# Reading a nanobody interface on a dipeptidase

The starting design is a nanobody that lies against a loop-rich surface of an Actinomycetes dipeptidase, touching it mainly through CDR2 and the framework. All structures and outcomes here come from computation, not measurement.

Target sequence (possibly one domain of the enzyme): LVLALESMPALDSAVELLPTLHRLGVRVASIAHWGRTALADGSGEDATASRLTAAGVRTLREMERLGMIFDVSHLGASGVAHVLELATRPVMATHSSARALRDHHRNLTDDQIRAIAATGGVICVNFVPGFLSEDPADYTVDRLVDHIEHVVSVGGIDHVGLGPDFVHEVLIDVTPPCCEDLSYGEIDPLAVLPGLEGPRGLPLVTEALVKRGLPDDDIVKIIGGNVHRLFRAELGRPR

Starting nanobody: EVQLVESGGGLVQAGGSLRLSCVASGIDIENDGMAWYRQPPGNERDWVATIRDDRTYYADSVKGRFTVSRDNAKNTLYLQMNSLEPEDTATYYCWDINNRIWGQGTLVTVSS

The two are predicted to dock like this:
């Protein structure tokens, strides 16, 4: 089990809290969600073309010092470029799909896929149906596998993983009613791929990869081997 | 035998209101996620709103103007559409997320 933070809203710009979060078990973190934070703009703010703030840069440096993996999912395109200029360790996309197949700001361009792979990182493909297709009839495991195979073709087999983004229980059971005003853009946050409402459905992904004829060794990498490799190499090693 | 049937569509002037209904038969929608989608002329179906367990979610394009609700005793899903704009012109469909069943659609035309 590896703990991660999305957007780090509790930090605001207080980089000095990262060692405490690391002591609490946090090993992966991103610095933005959909919108603007003190550290960077998220992908919903791509029109600003802004880079990381000074605090964002210090956060990246401190994460590398602590042996934490920087997660670029949700980060705006200019922010991703800035991270890639500065990073000295592999970066990861914990839940991002391919823009070539579904043109959405949450998805990665082929150039971004190649650049993340070049760091030695892993792109974990998001299962949220609206990020996989514009058409609800195409909310399928086969469409998910299309994205997986695209990331393999662009970034290489050693750099792809699964990032399901299972949020159904969070949105319904945990999130307070006041959060119904949160922006989901034009994406239904409760849409699901059939049988993949939660982690118990993950064997359906393996079955679909087998049906596509991928070699067993490639399937093992996709379903966890690449992420495990990255985590063994990077986590918990203060520099 | 299993059907979702929309009604309440029609012609309305910009600024007006309509209430759409979707009556389910052959299934019980009480425990399902239920959604409204719309298909503008010549375009794909776009998500409008979703309800499950009395939580509601809206596309940014309709937030503040549309309200999704349901009456479990009547097995009916509703969409209250206020402050209608010509861009809201579309065929509106209800969708049972869990059973993956579309209704037949009801046409809404908003004149300028």
């Amino acid at each position: 089990l590896v703990l991660a933070l999305e957007s780090m809203p509790a930090l605001d710009s207080a980089v000095e809290l990262l060692p405490t979060l690391h002591r609490l078990g946090v090993r992966v973190a991103s610095i933005a969600h959909w919108g603007r934070t003190a550290l960077a703009d998220g992908s919903g703010e791509d029109a600003t073309a802004s880079r990381l703030t000074a605090a964002g840069v210090r956060t990246l440096r401190e994460m590398e010092r602590l042996g934490m993996i920087f997660d670029v999912s949700h980060l705006g395109a200019s922010g991703v470029a800035h991270v890639l200029e500065l990073a000295t360790r592999p970066v990861m996309a914990t839940h991002s799909s391919a823009r070539a197949l579904r043109d959405h700001h949450r998805n990665l361009t082929d150039d971004q896929i190649r650049a993340i792979a070049a760091t030695g990182g892993v792109i974990c493909v998001n299962f949220v149906p609206g990020f996989l297709s514009e058409d609800p009839a195409d909310y399928t495991v086969d469409r998910l596998v299309d994205h997986i195979e695209h990331v393999v073709s662009v970034g290489g087999i050693d750099h792809v993983g699964l990032g399901p983004d299972f949020v159904h229980e969070v949105l319904i059971d945990v999130t307070p009613p006041c959060c119904e005003d949160l922006s989901y853009g034009e994406i239904d946050p409760l849409a699901v791929l059939p049988g993949l409402e939660g982690p118990r459905g993950l064997p359906l992904v393996t079955e679909a990869l087998v049906k596509r004829g991928l070699p067993d060794d490639d399937i093992v990498k996709i379903i966890g081997g690449n992420v495990h490799r990255l985590f063994r190499a990077e986590l918990g090693r203060p520099r | 035998e299993v059907q979702l049937v929309e009604s309440g569509g029609g012609l309305v002037q910009a600024g007006g209101s309509l209430r759409l209904s979707c009556v389910a038969s052959g299934i019980d929608i009480e425990n399902d996620g239920m959604a409204w989608y719309r298909q503008p002329p010549g375009n794909e179906r776009d998500w409008v709103a979703t309800i499950r367990d009395d939580r509601t979610y809206y596309a940014d394009s309709v937030k503040g103007r549309f309200t999704v609700s349901r009456d479990n005793a009547k097995n009916t899903l509703y969409l209250q559409m206020n402050s209608l704009e010509p861009e809201d012109t579309a065929t509106y469909y209800c969708w049972d997320i869990n059973n993956r069943i579309w209704g037949q659609g009801t046409l809404v035309t908003v004149s300028s």

Numbering runs sequentially along each chain, not by an antibody scheme. Residues up to 112 named here are the binder's, and higher numbers are the target's.

The binder's Trp47 lies along the target loop from Glu186 to Pro189, while Asp60 and Ser61 hydrogen-bond to the stretch from Ser183 to Glu186. CDR2 reaches the target's helical Leu171 and Ile172. Each variant makes one replacement in the incumbent, the best design so far.

## 1. Arg100→Tyr

The binder's Arg100, in CDR3, rests against the target's Pro194. What happens with tyrosine there?

The variant is predicted to bind far more weakly, and Arg100 stays. No reliable pose emerges. A rigid ring may fit poorly where a flexible chain lay, but the contacts do not settle the cause.

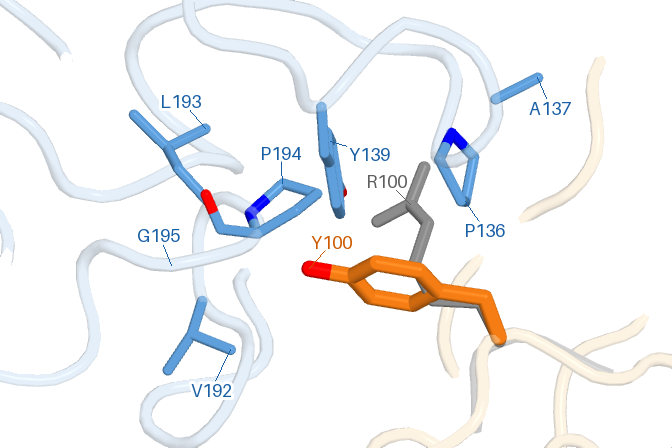
Arg100→Tyr overlaid on the incumbent's pose near Pro136 and Pro194, with the old side chain gray, the new one orange and target residues blue. These views use one predicted model apiece and draw its polar contacts as dashes; only those that persist from model to model count as bonds in the text.

## 2. Ile97→Phe

Ile97, also in CDR3, only grazes the target's Asp188, Leu190 and Val192. How does a larger, aromatic side chain fare?

This replacement is expected to hurt greatly and is dropped. The model cannot place the binder with confidence. Phenylalanine may crowd the charged Asp188 without offering it a hydrogen bond.

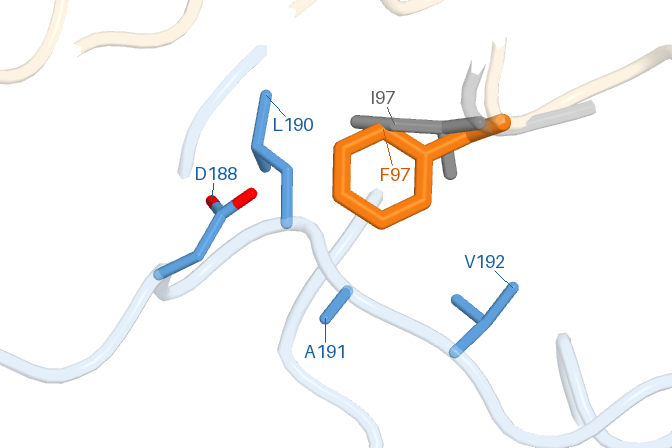
Ile97→Phe overlaid on the incumbent's pose, beside Asp188, Leu190 and Val192.

## 3. Tyr57→Ser

In CDR2, Tyr57 hydrogen-bonds to the backbone of the target's Leu171 and lies against Tyr184, Pro189 and Leu190. Can serine take its place?

By the model, the variant is much less likely to bind, so tyrosine remains. Its pose is uncertain. Serine keeps a hydroxyl but is probably too short to cover this largely hydrophobic patch.

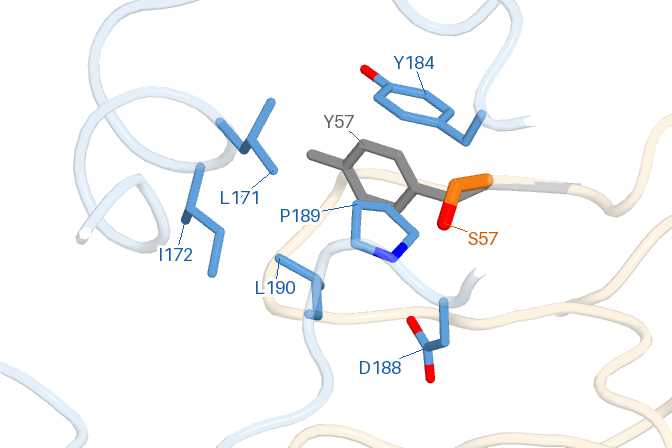
Tyr57→Ser overlaid on the incumbent's pose, among Leu171, Tyr184, Pro189 and Leu190.

## 4. Thr50→Val

Thr50 of CDR2 hydrogen-bonds to the target's Asp188 and presses against it and Leu190. What does the similarly shaped valine do?

The change is computed to be strongly unfavorable and is discarded. There is no dependable pose to inspect. Exchanging a hydroxyl for a methyl plausibly leaves Asp188 covered but short of a polar partner.

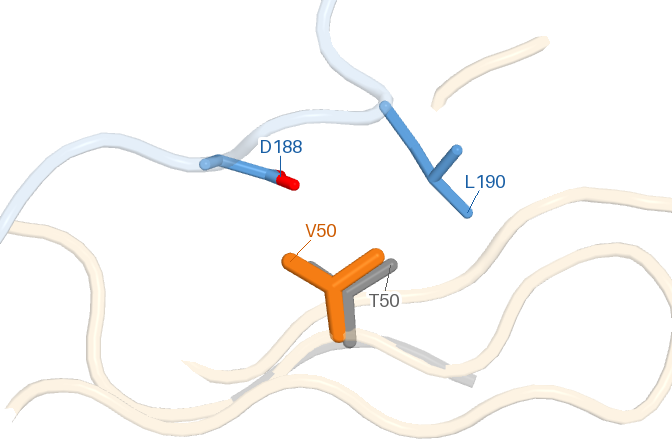
Thr50→Val overlaid on the incumbent's pose, next to Asp188 and Leu190.

## 5. Tyr57→Gln

Tyr57 spans the target's Leu171, Tyr184, Pro189 and Leu190. How does glutamine compare?

Predicted binding is about the same, and the incumbent stands. Gln57 touches only Pro189 and Leu190. Elsewhere, the binder's Arg52 gains a hydrogen bond to the Leu190 backbone, Trp95 and Arg100 meet Ala137, and Arg100 leaves Pro194. Glutamine seems long enough to preserve part of the packing, and the other shifts may offset the rest.

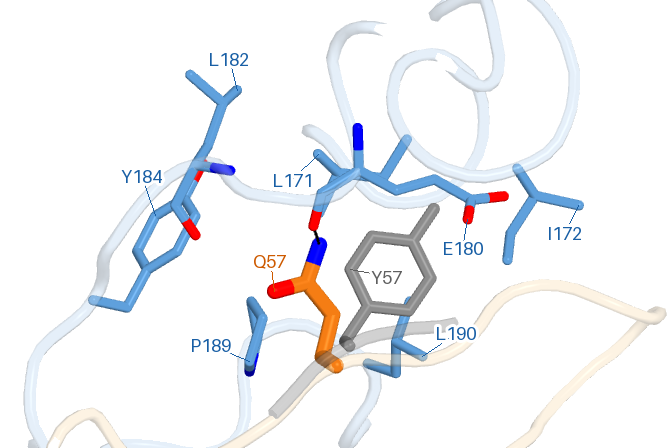
Tyr57→Gln, with Leu171, Tyr184, Pro189 and Leu190.

## 6. Arg52→Glu

Arg52 in CDR2 leans on the target's Ile172. What follows from reversing its charge?

Much weaker binding is predicted, and Arg52 is retained. The model finds no convincing arrangement. Glutamate offers less chain to lay against Ile172, and its charge probably suits this acidic region poorly.

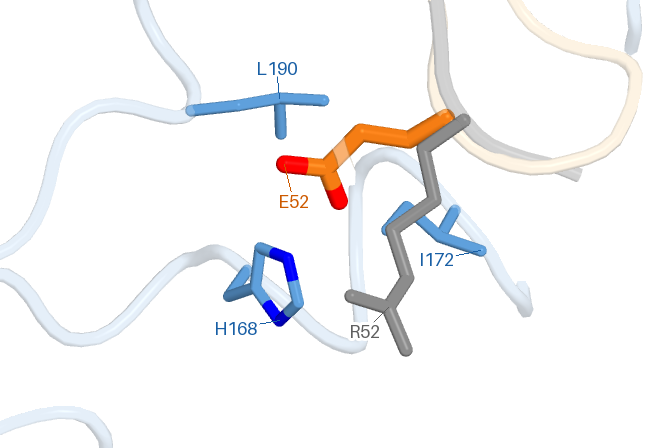
Arg52→Glu overlaid on the incumbent's pose, near His168, Ile172 and Leu190.

## 7. Thr50→Tyr

Thr50 sits against the target's Leu190 and hydrogen-bonds to Asp188. What if its hydroxyl comes on a tyrosine instead?

This is expected to hurt badly, so threonine stays. No trustworthy pose results. The ring is probably too bulky and carries the hydroxyl too far out. Together with valine, it suggests that the site needs something both small and polar.

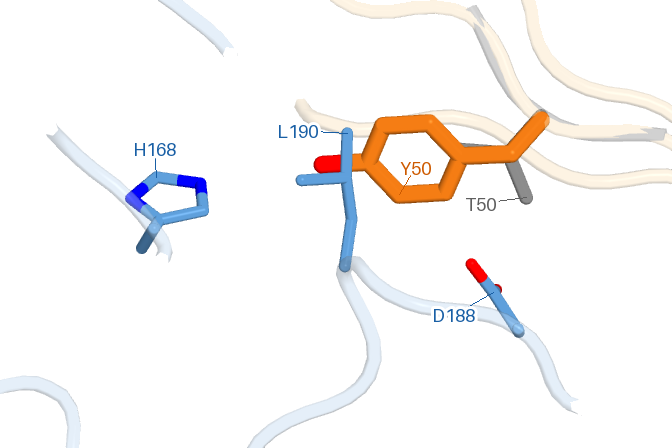
Thr50→Tyr overlaid on the incumbent's pose, with His168, Asp188 and Leu190.

## 8. Arg55→Gly

Arg55 of CDR2 hydrogen-bonds to the backbone of the target's Ile172 and Thr175 and also lies against Ile172. What is the effect of removing its side chain?

The variant is far less likely to bind, by the model, and is set aside. Its placement is unreliable. Glycine cannot reach the backbone carbonyls near the end of the target helix, and it may also loosen CDR2.

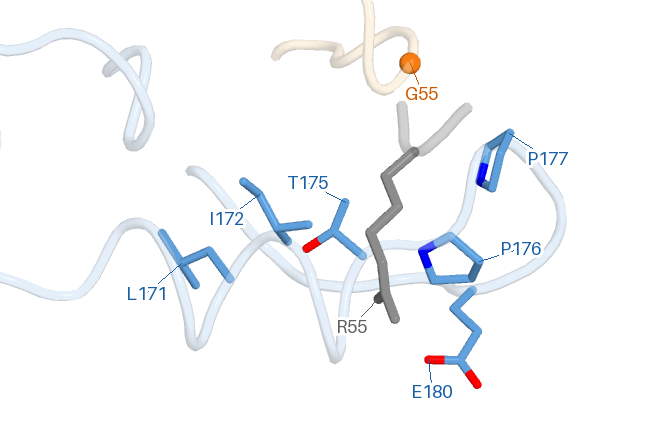
Arg55→Gly, with Leu171, Ile172 and Thr175.

## 9. Arg100→Glu

Arg100 contacts the target's Pro194. How does an acidic side chain do here?

The replacement is computed to be very unfavorable, leaving the incumbent unchanged. The complex has no well-defined pose. Repulsion from the target's acidic loops is a possible cause, although the Pro194 contact alone does not explain it.

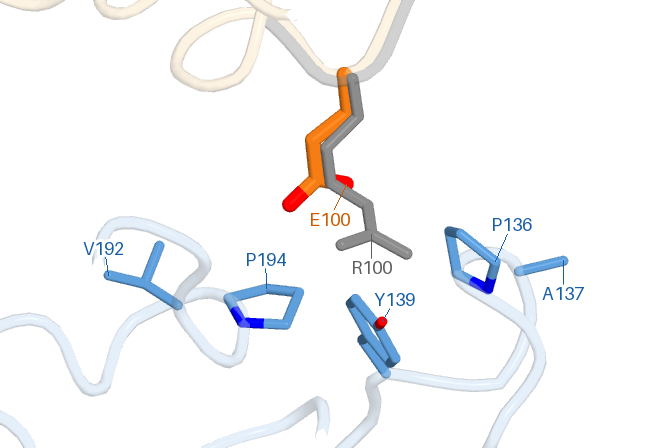
Arg100→Glu overlaid on the incumbent's pose, near Pro136, Tyr139 and Pro194.

## 10. Tyr57→Phe

Tyr57 sets its ring against the target's Tyr184, Pro189 and Leu190 and its hydroxyl on the Leu171 backbone. What happens without the hydroxyl?

The variant is predicted to bind more tightly and becomes the incumbent. Phe57 keeps the ring contacts and now also nestles against Leu171 and Ile172. The patch appears to reward nonpolar coverage more than that hydrogen bond, which fits glutamine holding level without it.

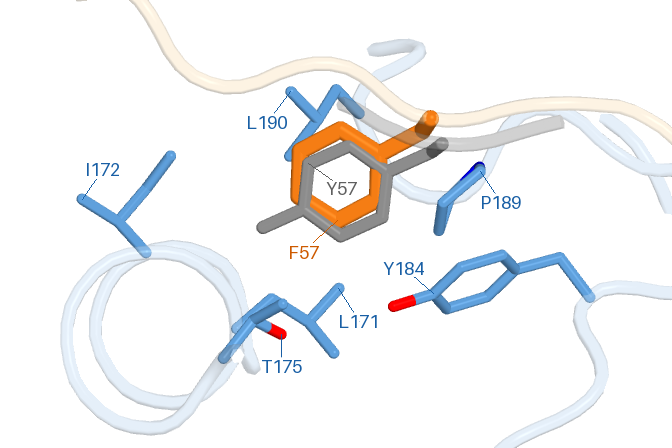
Tyr57→Phe, among Leu171, Ile172, Tyr184, Pro189 and Leu190.

## 11. Arg55→Gly

With Phe57 in place, Arg55 still touches the target's Ile172 and hydrogen-bonds to the backbone there and at Thr175. How does glycine fare in this setting?

It is again expected to hurt greatly, and arginine is kept. Gly55 makes no lasting contact with the target, and Phe57 loses Tyr184. Arg55 may therefore both anchor CDR2 and help position the neighboring ring.

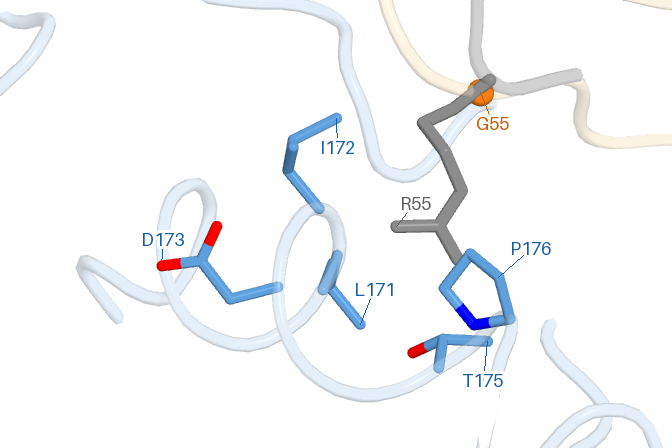
Arg55→Gly, beside Leu171, Ile172 and Thr175.

## 12. Arg100→Ala

In the current incumbent, Arg100 touches the target's Pro194 and hydrogen-bonds to the backbone of Ala137 and Tyr139. What does trimming it to alanine do?

The change is computed to be roughly neutral and is not adopted. Ala100 has no persistent target contact. The binder's Glu44, Arg45 and Ile97 gain contact with Asp135, Pro136 and Leu190 respectively, and Glu44 moves away from the like-charged Glu134. Thr50 loses its packing with Asp188, and Trp95 with Pro136.

Arginine's contacts thus seem dispensable, at least alongside Phe57. Tyrosine and glutamate may have suffered from what they introduced rather than what they removed.

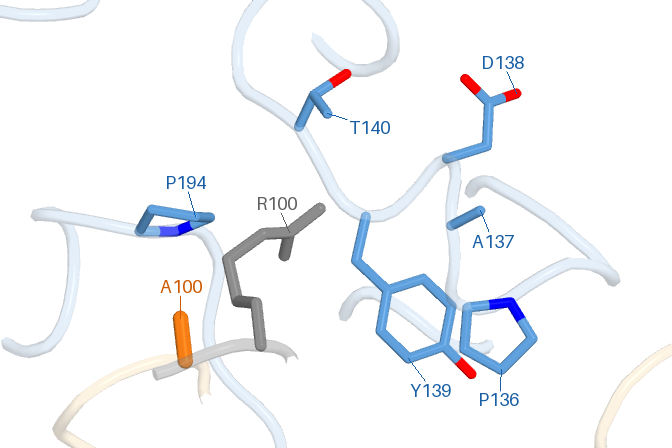
Arg100→Ala, with Pro136, Ala137, Tyr139 and Pro194.

## 13. Phe57→Thr

Phe57 covers the target's Leu171, Ile172, Tyr184, Pro189 and Leu190. How does threonine perform there?

The variant is predicted to bind much more weakly, so Phe57 stays. No pose can be assigned with confidence. Like serine, threonine probably lacks the reach that glutamine and the aromatic rings provide.

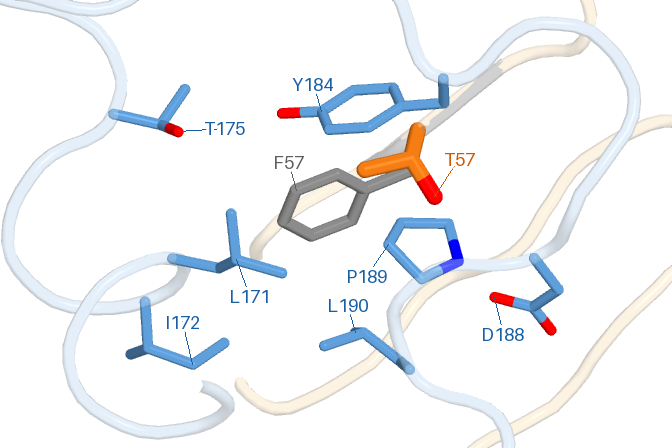
Phe57→Thr overlaid on the incumbent's pose, among Leu171, Ile172, Tyr184, Pro189 and Leu190.

## 14. Ile97→Tyr

Ile97 makes only glancing contact with the target's Asp188, Leu190 and Val192. What does tyrosine do in its place?

This replacement is expected to help greatly and gives the new incumbent. Tyr97 hydrogen-bonds to Asp188 and fits against it, Leu190 and Ala191. The binder's Tyr37 also gains packing and a hydrogen bond with Asp188, while Trp47 and Thr50 lose their hydrogen bonds to it. The binder's Glu44 now lies near the like-charged Asp135 instead of Glu134.

The hydroxyl probably lets a ring fill this space while satisfying the carboxylate, which phenylalanine cannot do. That comparison is imperfect, because Phe97 was tried with Tyr57 still present.

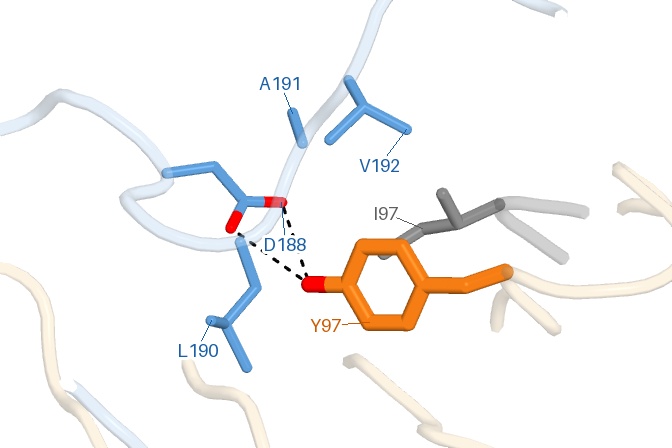
Ile97→Tyr, with Asp188, Leu190, Ala191 and Val192.

## What this target wants from a binder

The best design carries Tyr57→Phe and Ile97→Tyr. It has a confidently modelled interface and is predicted to bind far more tightly than the starting nanobody.

Final nanobody: EVQLVESGGGLVQAGGSLRLSCVASGIDIENDGMAWYRQPPGNERDWVATIRDDRTFYADSVKGRFTVSRDNAKNTLYLQMNSLEPEDTATYYCWDYNNRIWGQGTLVTVSS

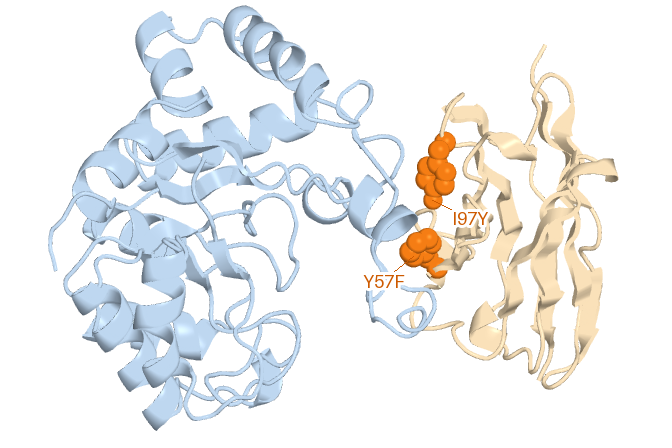
The final complex, with the target pale blue, the binder pale orange and the side chains that differ from the start as orange spheres.

The predictions favor phenylalanine at binder position 57, over the target's hydrophobic Leu171, Ile172, Pro189 and Leu190, and tyrosine at 97, giving Asp188 both packing and a hydrogen bond. They favor keeping the arginines at 52 and 55 against the helix around Ile172. Threonine is preferred at 50, though it was varied only while it still hydrogen-bonded to Asp188. Position 100 accepts arginine or alanine.

The framework's Tyr37, Trp47, Asp60 and Ser61 also hold the target loop from Ser183 to Pro189, but none was varied, so their importance is untested.

The predictions argue against short side chains at 57, glycine at 55, glutamate at 52 or 100, tyrosine at 50 or 100, and valine at 50 or phenylalanine at 97, both of which set a nonpolar group beside the target's Asp188.